Fitting an antibody Fv to a DUF3828 protein

The surface this antibody Fv covers is made mostly of loops, with a short stretch of helix at one edge, and it mixes many acidic side chains with polar and hydrophobic ones. It belongs to a DUF3828 domain-containing protein from Hafniaceae, of which the sequence below may be one domain.

Target: MIKILLLLTITLLTGCTSSNKNPAEQVANFYHFYLNTPNTFDGSVSLQPYLEKQTFDQLQKIAKEPEPDTLDADYFTQSQDIGSSWSTHIAVSAPTPAIGGITVEVTLGAANDIQQHLILWLVWQDGWKITRVQGDNEQFLYR

Starting Fv: VH: QVQLQESGPGLVKPSQTLSLTCSFSGFSLTRSVRVVGWIRQPSGKGLEWLAYIRGSGQTQYNPSLKSRLTISKDTSKNQVSLKITSVTAADTAVYFCARLRKGGLAYWGQGTLVTVSS VL: DIQMTQSTSSLSASVGDRVTITCRASQRIVKSLAWYQQKPGKAVKLLIYYTTTLHSGVPSRFSGSGSGTDYTLTISSLQQEDFATYFCQQNLIETSTFGQGTKLEIK

A model of the two together, with the target as the first chain:
Amino acid sequence: MIKILLLLTITLLTGCTSSNKNPAEQVANFYHFYLNTPNTFDGSVSLQPYLEKQTFDQLQKIAKEPEPDTLDADYFTQSQDIGSSWSTHIAVSAPTPAIGGITVEVTLGAANDIQQHLILWLVWQDGWKITRVQGDNEQFLYR
Amino acid sequence: QVQLQESGPGLVKPSQTLSLTCSFSGFSLTRSVRVVGWIRQPSGKGLEWLAYIRGSGQTQYNPSLKSRLTISKDTSKNQVSLKITSVTAADTAVYFCARLRKGGLAYWGQGTLVTVSS
Amino acid sequence: DIQMTQSTSSLSASVGDRVTITCRASQRIVKSLAWYQQKPGKAVKLLIYYTTTLHSGVPSRFSGSGSGTDYTLTISSLQQEDFATYFCQQNLIETSTFGQGTKLEIK
């Protein structure tokens, strides 16, 4: 009689999280994912690895509002529309120290196209996590 | 709740300037990400985008009509205006104002008919 | 300047049918594609924004899909109240354009 034992093995690859320790690389990876993955928006569950927990939870809450008035435009681009070159031209500055963490500057779009300029705020939460996105006029997650 | 209402002259003679007003409530046009627009529809035809104005005052126009269009706002009155110069019979349409939200026109007025006729 | 083409101007269908309405852009759109419903004498209604996201209060039988230049609105089981004209719209930062419309009629 042959008994089949299913052994579930969990493997942890420490190298797979190295981008979380480089805040500029983490932000670049986020925007490449966000702008190139179909069906993503600021309330998507798939954003969880990139976001500080309270920020992620608040965006989930906003996405479930029956009267979705808290955000007028996409939170991560701070724009009603997305430029045609933004998914392929993502530039992230070196980090700058800030209270509680760091900031980076993000430029979306090719130099000869319409560009979006953003400031991202990050904190350390088991890796660098995005907490706040600021455009020319910031949308607030808390009203 | 968000509401928009168009008002206009009803009848305009050729070569005159058509002036339209959108009065809205339930939001203010103060933040740069907020957008109100004008769309028109000639009888039996499709929707044609005319212009957007942002809370910052930045404007965008339909390129085929840009030389004749002016969109402006009065933030304290919650009003947006559209002017169309040198009108012809081709400008006869129902005119709508609408609020853009996350790339979609989520709130529309009921529309106002403007007829260009001598 | 982006042209939006709805190649079918009129489509006949029966209650209960699955209906697909298509919209093609003359150049790539990232996410800023919307769908609208218009009935005679009624306000224009937003159905879908950001290509796939259902607007509040829109029945779940409506869905949107597509990427690049090809986009679809699907009604999974057509209801009597769904007979209307449907428009797609793109919004780039510089300009906005509607498709010509697809009229959905009773077969």

All structures and outcomes here are computed, and none has been checked by experiment. Binder residues are marked HC (heavy chain) or LC (light chain), and unmarked residues belong to the target. Numbering runs sequentially along each chain. Each step alters the template, meaning the best design so far, and its changes are kept only if they improve on it.

Step 1 combines HC Ser32Asn and LC Thr52Tyr. The serine hydrogen-bonds to target Asn137, and the threonine to Asn39. Computed binding holds level, so the template stays. The new asparagine only grazes Asn137, while the tyrosine lies against Pro38 and Asn39, perhaps making up in packing for the lost bonds.

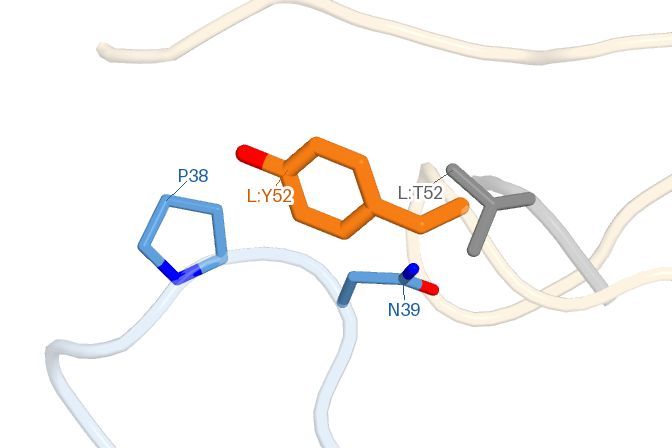
LC Thr52Tyr beside Pro38 and Asn39, with the old side chain gray, the new one orange and target residues blue. In every panel, a dashed line is a polar contact in that particular model; the text counts only contacts that most of the models share.

Step 2 makes HC Arg54Thr and HC Arg101Ser. The first arginine brushes Gln80 and Asp81; the second bonds to the backbone of Pro68 and Leu71 and rests against Pro68 and Asp72. The pair underperforms in silico. The threonine makes no lasting contact, and the serine hardly reaches Asp72 and Gln80. Losing the long reach of HC Arg101 is a likely cost, though either change could contribute.

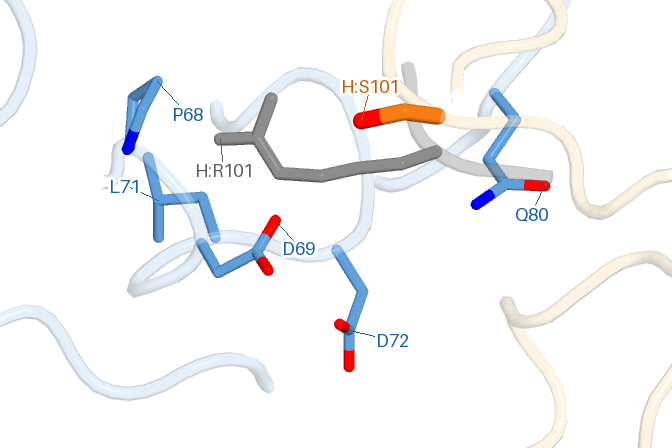
HC Arg101Ser with target Pro68, Leu71, Asp72 and Gln80.

In step 3, LC Ser56Val replaces a hydroxyl that bonds to the backbone of Pro66. The prediction is essentially unchanged. Valine leans on the same proline, suggesting that either kind of contact serves here.

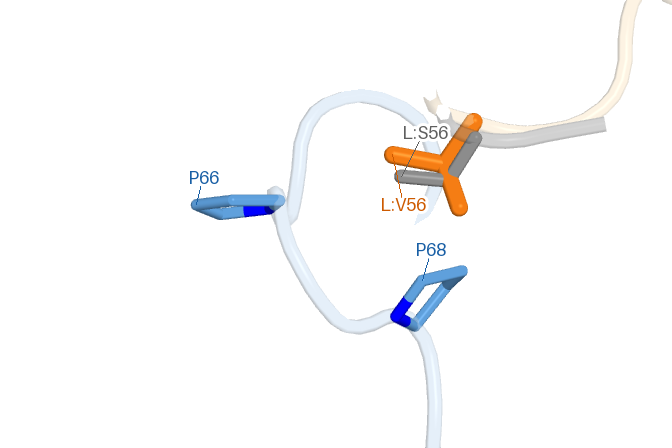
LC Ser56Val with target Pro66 and Pro68.

Step 4, LC Thr53Lys, alters a CDR-L2 residue that has no stable contact with the target. The modelled interface improves, and this design becomes the template. Lysine reaches Phe41, probably because its long aliphatic stem can lie along the ring. Some contacts elsewhere fade, but CDR-L3 gains others that may also help: LC Leu92 meets Ser84, and LC Ile93 forms a backbone hydrogen bond with Ile82.

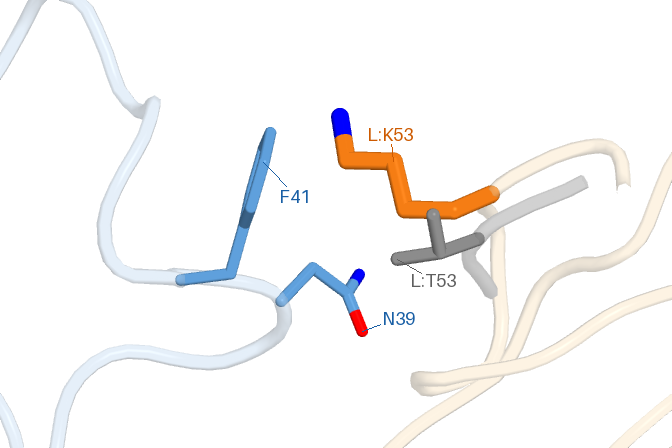
LC Thr53Lys with target Asn39 and Phe41.

Step 5 is LC Val30Leu, at a residue resting on Leu35 and Ile82. The design comes out about even. Leucine shifts to Asn36 and its backbone bonds to that of Asn39, apparently an equal trade.

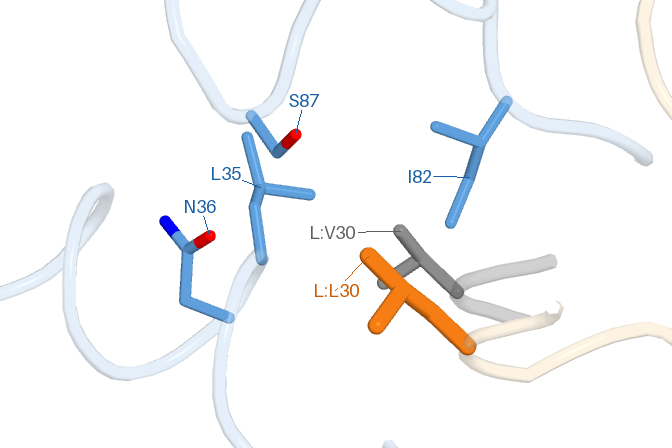
LC Val30Leu with target Leu35, Asn36 and Ile82.

Step 6 replaces two lysines, through LC Lys31Ser and LC Lys53Trp. The first hydrogen-bonds to Tyr34 and Thr40 and lies against Tyr34 and Leu35, while the second touches Phe41. Computed binding goes down. Serine bonds to the Asn39 backbone instead, and tryptophan contacts both Phe41 and Ala63. The cost could lie in the rearranged bonds, the bulky ring or the removal of two positive charges facing an acidic target.

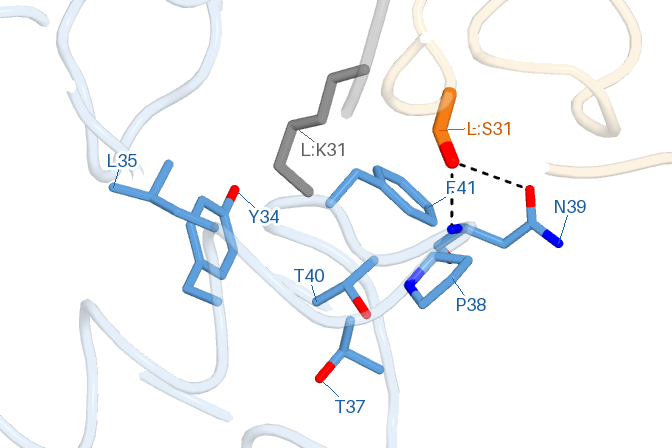
LC Lys31Ser with target Tyr34, Leu35, Asn39 and Thr40.

Step 7 pairs HC Arg54Thr with LC Leu92Asp. The arginine lightly touches Gln80 and Asp81, and the leucine sits against Ile82 and Ser84. This variant comes out behind in the prediction. Threonine is out of contact, aspartate just reaches Asp81, and LC Ile93 loses its backbone bond to Ile82. Trading hydrophobic packing for a carboxylate near another acid is plausibly unfavorable, although the missing arginine may matter too.

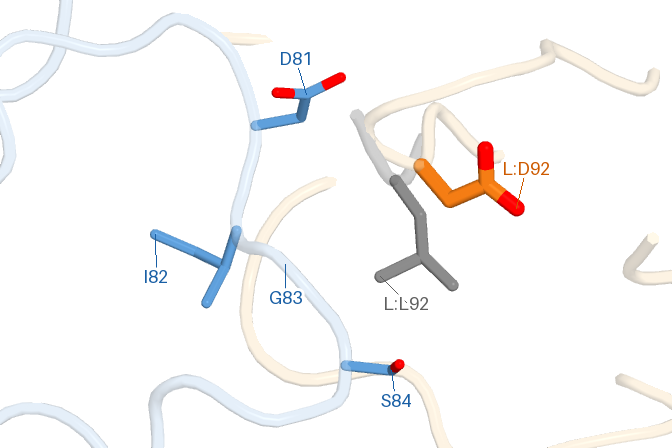
LC Leu92Asp with target Asp81, Ile82 and Ser84.

Step 8 introduces HC Val35Thr and HC Lys102Arg. The valine touches Gln80. The lysine forms a salt bridge with Asp42, lies against Leu71 and Ala73, and bonds through its backbone to Asp72 and Gln80. Together the changes are predicted to stabilize the complex, and both enter the template. Arginine keeps the lysine's contacts, adding packing against Asp72 and a bond to the Ala73 backbone, while threonine eases away from Gln80. The extra hydrogen-bond donors of the guanidinium group offer a likely explanation, but neither change is tested alone.

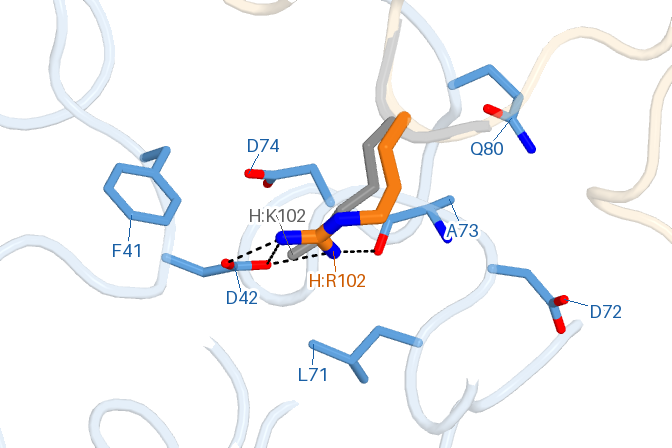
HC Lys102Arg with target Asp42, Leu71, Asp72 and Ala73.

In step 9, HC Ser32Arg and HC Leu100Val alter residues that touch Asn137 and Gln80, respectively. The modelled interface is about as good as before. Both contacts survive, and arginine adds a salt bridge to Asp136. An ion pair exposed to water often yields little, which may be the case here.

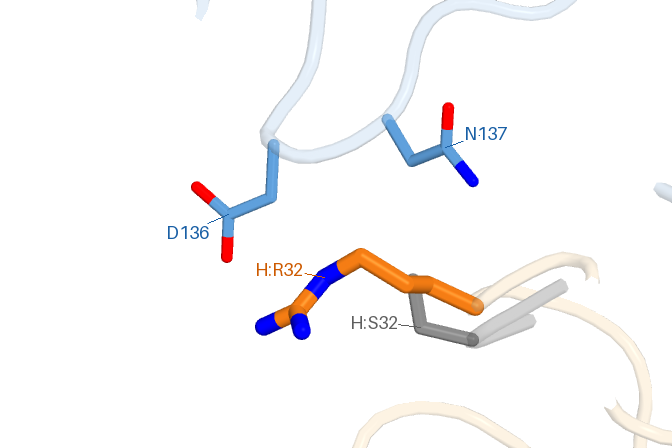
HC Ser32Arg with target Asp136 and Asn137.

Step 10 makes LC Ser32Gln and LC Tyr50Arg. The serine skims Gln80 and Asp81, and the tyrosine lies against Phe41. The modelled interface deteriorates. Glutamine reaches Ile82 and arginine pairs with Asp74, but the aromatic contact is gone, and it may be worth more than either replacement.

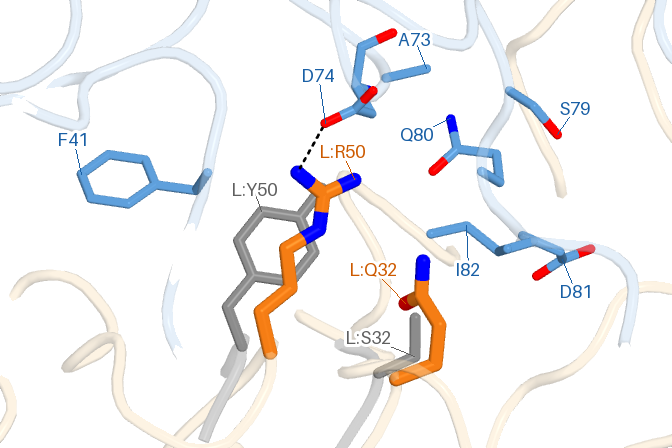
LC Tyr50Arg and LC Ser32Gln with target Phe41, Asp74, Gln80 and Ile82.

Step 11 combines HC Arg102Leu and LC Ile93Tyr. The arginine engages Asp42, Gln80 and the stretch from Leu71 to Ala73; the isoleucine nestles among Asp81, Ile82, Trp86 and Ile114. The changes are predicted to destabilize the complex. Leucine retains only Ala73 and the backbone bond to Gln80, and tyrosine only Ile114. Both probably contribute, since leucine cannot form the salt bridge and a large flat ring may fit poorly where isoleucine sat.

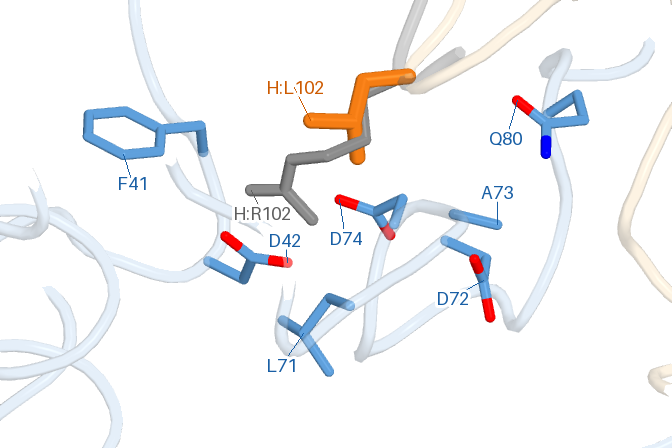
HC Arg102Leu with target Asp42, Leu71, Asp72 and Ala73.

Step 12 brings LC Val30Met and LC Glu94Arg. In this template the valine only skirts Leu35 and Thr37 to Asn39, whereas the glutamate lies on Gly83 and Ser84 and hydrogen-bonds to the latter. The design underperforms in silico. Methionine meets Asn36, and arginine leaves Ser84 for a salt bridge with Asp113. Neighboring LC Ile93 also loses its backbone bond to Ile82, so a loosened CDR-L3 is a plausible cause.

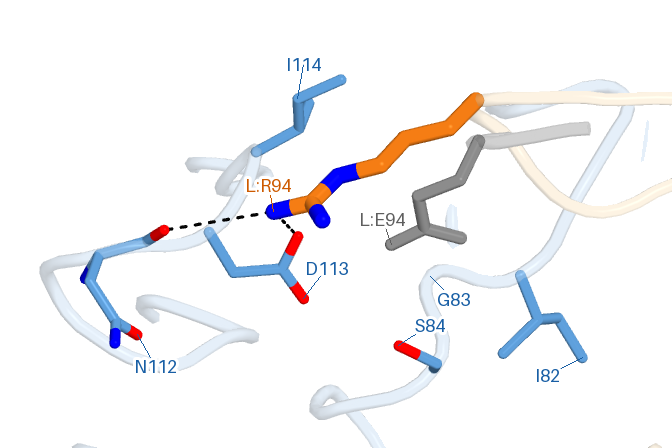
LC Glu94Arg with target Gly83, Ser84 and Asp113.

Step 13 makes HC Val33Asp and LC Lys31Leu. The valine touches Ala73 and bonds through its backbone to Gln80; the lysine bonds to Tyr34 and Thr40 and contacts Ile82. Computed binding goes up, and the template takes both changes. Aspartate hydrogen-bonds to Gln80, although it sits near the like charge of Asp72, and leucine makes only glancing contact with Thr40 and Phe41. These local contacts do not readily explain the gain. It may come from adjustments elsewhere, as HC Gln58 now meets Ile114 and HC Leu100 meets Asp81.

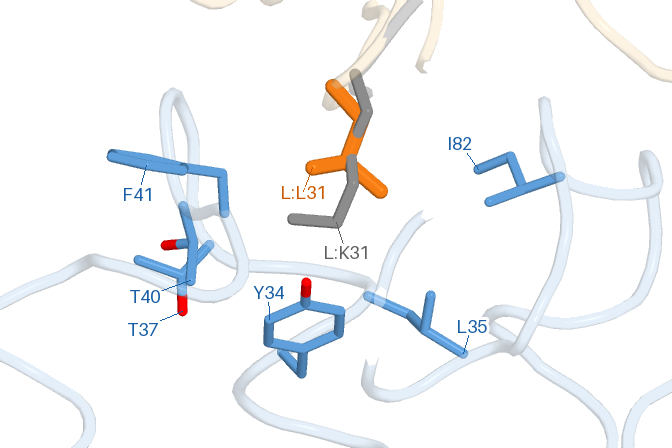
LC Lys31Leu with target Tyr34, Thr40, Phe41 and Ile82.

Step 14, LC Thr51Ile, concerns a residue with no persistent target contact. The prediction scarcely moves. Isoleucine merely grazes Asn39, presumably burying too little surface to matter.

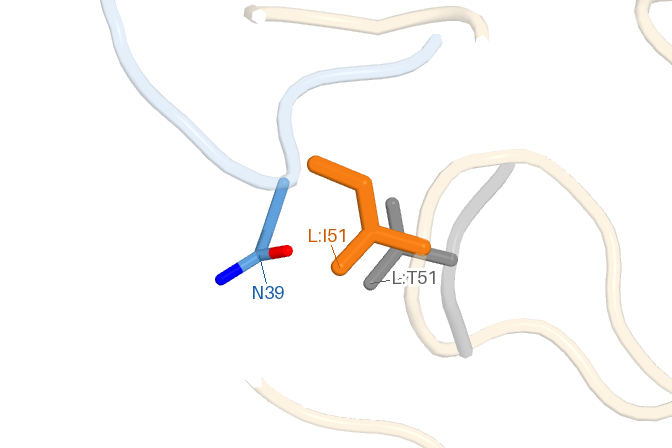
LC Thr51Ile with target Asn39.

Step 15 joins HC Ser56Asp to LC Val30Leu. The serine has no regular partner on the target, and the valine brushes Leu35, Asn36 and Ile82. The design comes out far behind in the prediction. Aspartate finds no partner either and leucine stays peripheral, yet three contacts vanish: HC Asp33 with Gln80, HC Gln58 with Ile114, and a salt bridge that HC Arg54 makes with Asp81 in this template. Because LC Val30Leu alone is neutral on an earlier template, suspicion falls on the aspartate, whose charge may disturb CDR-H2 near the acidic surface.

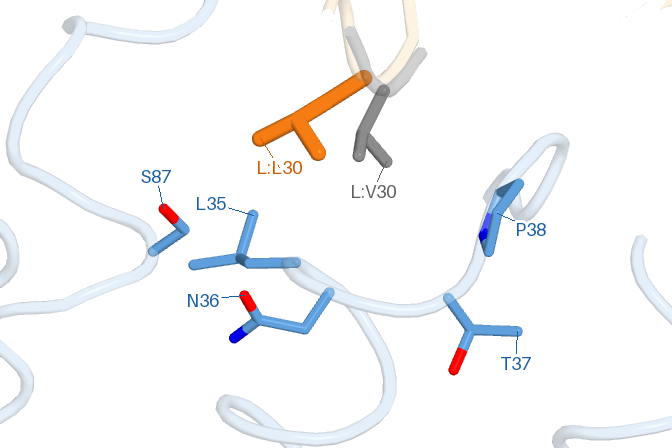
LC Val30Leu with target Leu35, Asn36 and Ser87.

In step 16, HC Arg99His replaces a salt-bridge partner of Asp72. Computed binding falls. Histidine makes no sustained contact, and HC Leu100 slips off Asp81. Being shorter and mostly uncharged, histidine is probably unable to maintain the ion pair.

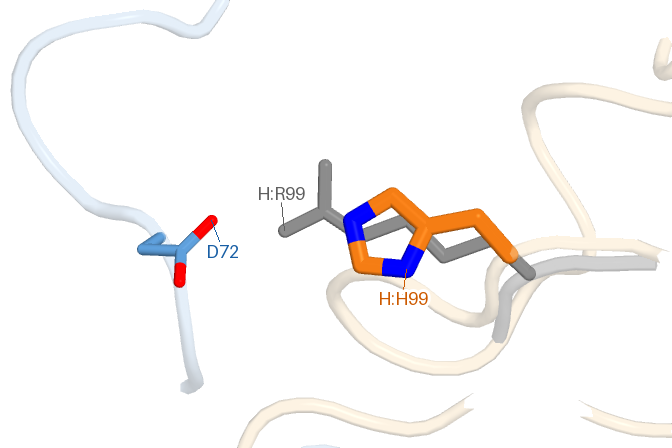
HC Arg99His with target Asp72.

Step 17 is LC Val30Ser, at the valine that lightly touches Leu35, Asn36 and Ile82. The variant ties with the template in silico and is not kept. Serine has equally faint contacts with Ile82, Ser84 and Ser87, consistent with a position that contributes little.

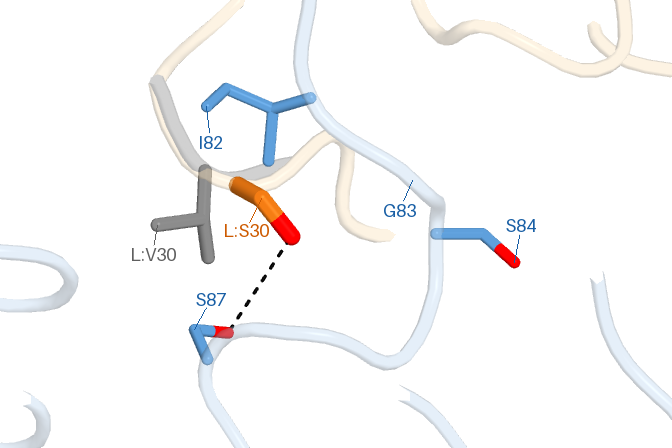
LC Val30Ser, with the old binder laid onto the new pose, near target Ile82, Ser84 and Ser87.

The best design overall is the template from step 13, carrying HC Val33Asp, HC Val35Thr, HC Lys102Arg, LC Lys31Leu and LC Thr53Lys. It outperforms the starting Fv in silico by a wide margin, and its interface is predicted with confidence.

Final Fv: VH: QVQLQESGPGLVKPSQTLSLTCSFSGFSLTRSDRTVGWIRQPSGKGLEWLAYIRGSGQTQYNPSLKSRLTISKDTSKNQVSLKITSVTAADTAVYFCARLRRGGLAYWGQGTLVTVSS VL: DIQMTQSTSSLSASVGDRVTITCRASQRIVLSLAWYQQKPGKAVKLLIYYTTKLHSGVPSRFSGSGSGTDYTLTISSLQQEDFATYFCQQNLIETSTFGQGTKLEIK

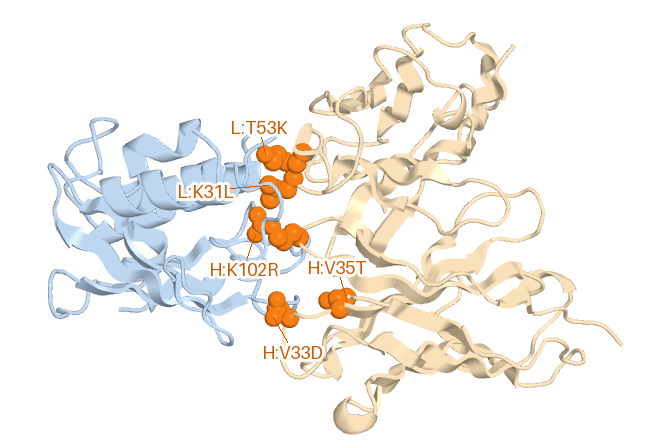
The whole final complex, with the target pale blue, the binder pale orange and side chains that differ from the start as orange spheres.

Against this target, the predictions favor long, positively charged heavy-chain side chains facing the acidic loops. HC Arg31, HC Arg34, HC Arg99 and HC Arg101 gather around Asp72, while HC Arg102 pairs with Asp42 and HC Arg54 with Asp81. The evidence is cleanest for HC Arg99, the only one of these changed alone. Gln80 provides a polar anchor, held by HC Asp33 and the backbone of HC Arg102 and HC Gly103.

On the light chain, the predictions favor close fit: an aromatic LC Tyr50 against Phe41, lysine over threonine at LC position 53, aliphatic LC Leu92 and LC Ile93 around Ile82, and LC Glu94 hydrogen-bonded to Ser84. LC positions 30, 51, 52 and 56 and HC position 32 tolerate some substitution without predicted gain. The changes to avoid, judging mostly from paired steps, are shortening the interface arginines, placing an acid at HC position 56 or LC position 92, and giving up established packing or hydrogen bonds for a new salt bridge.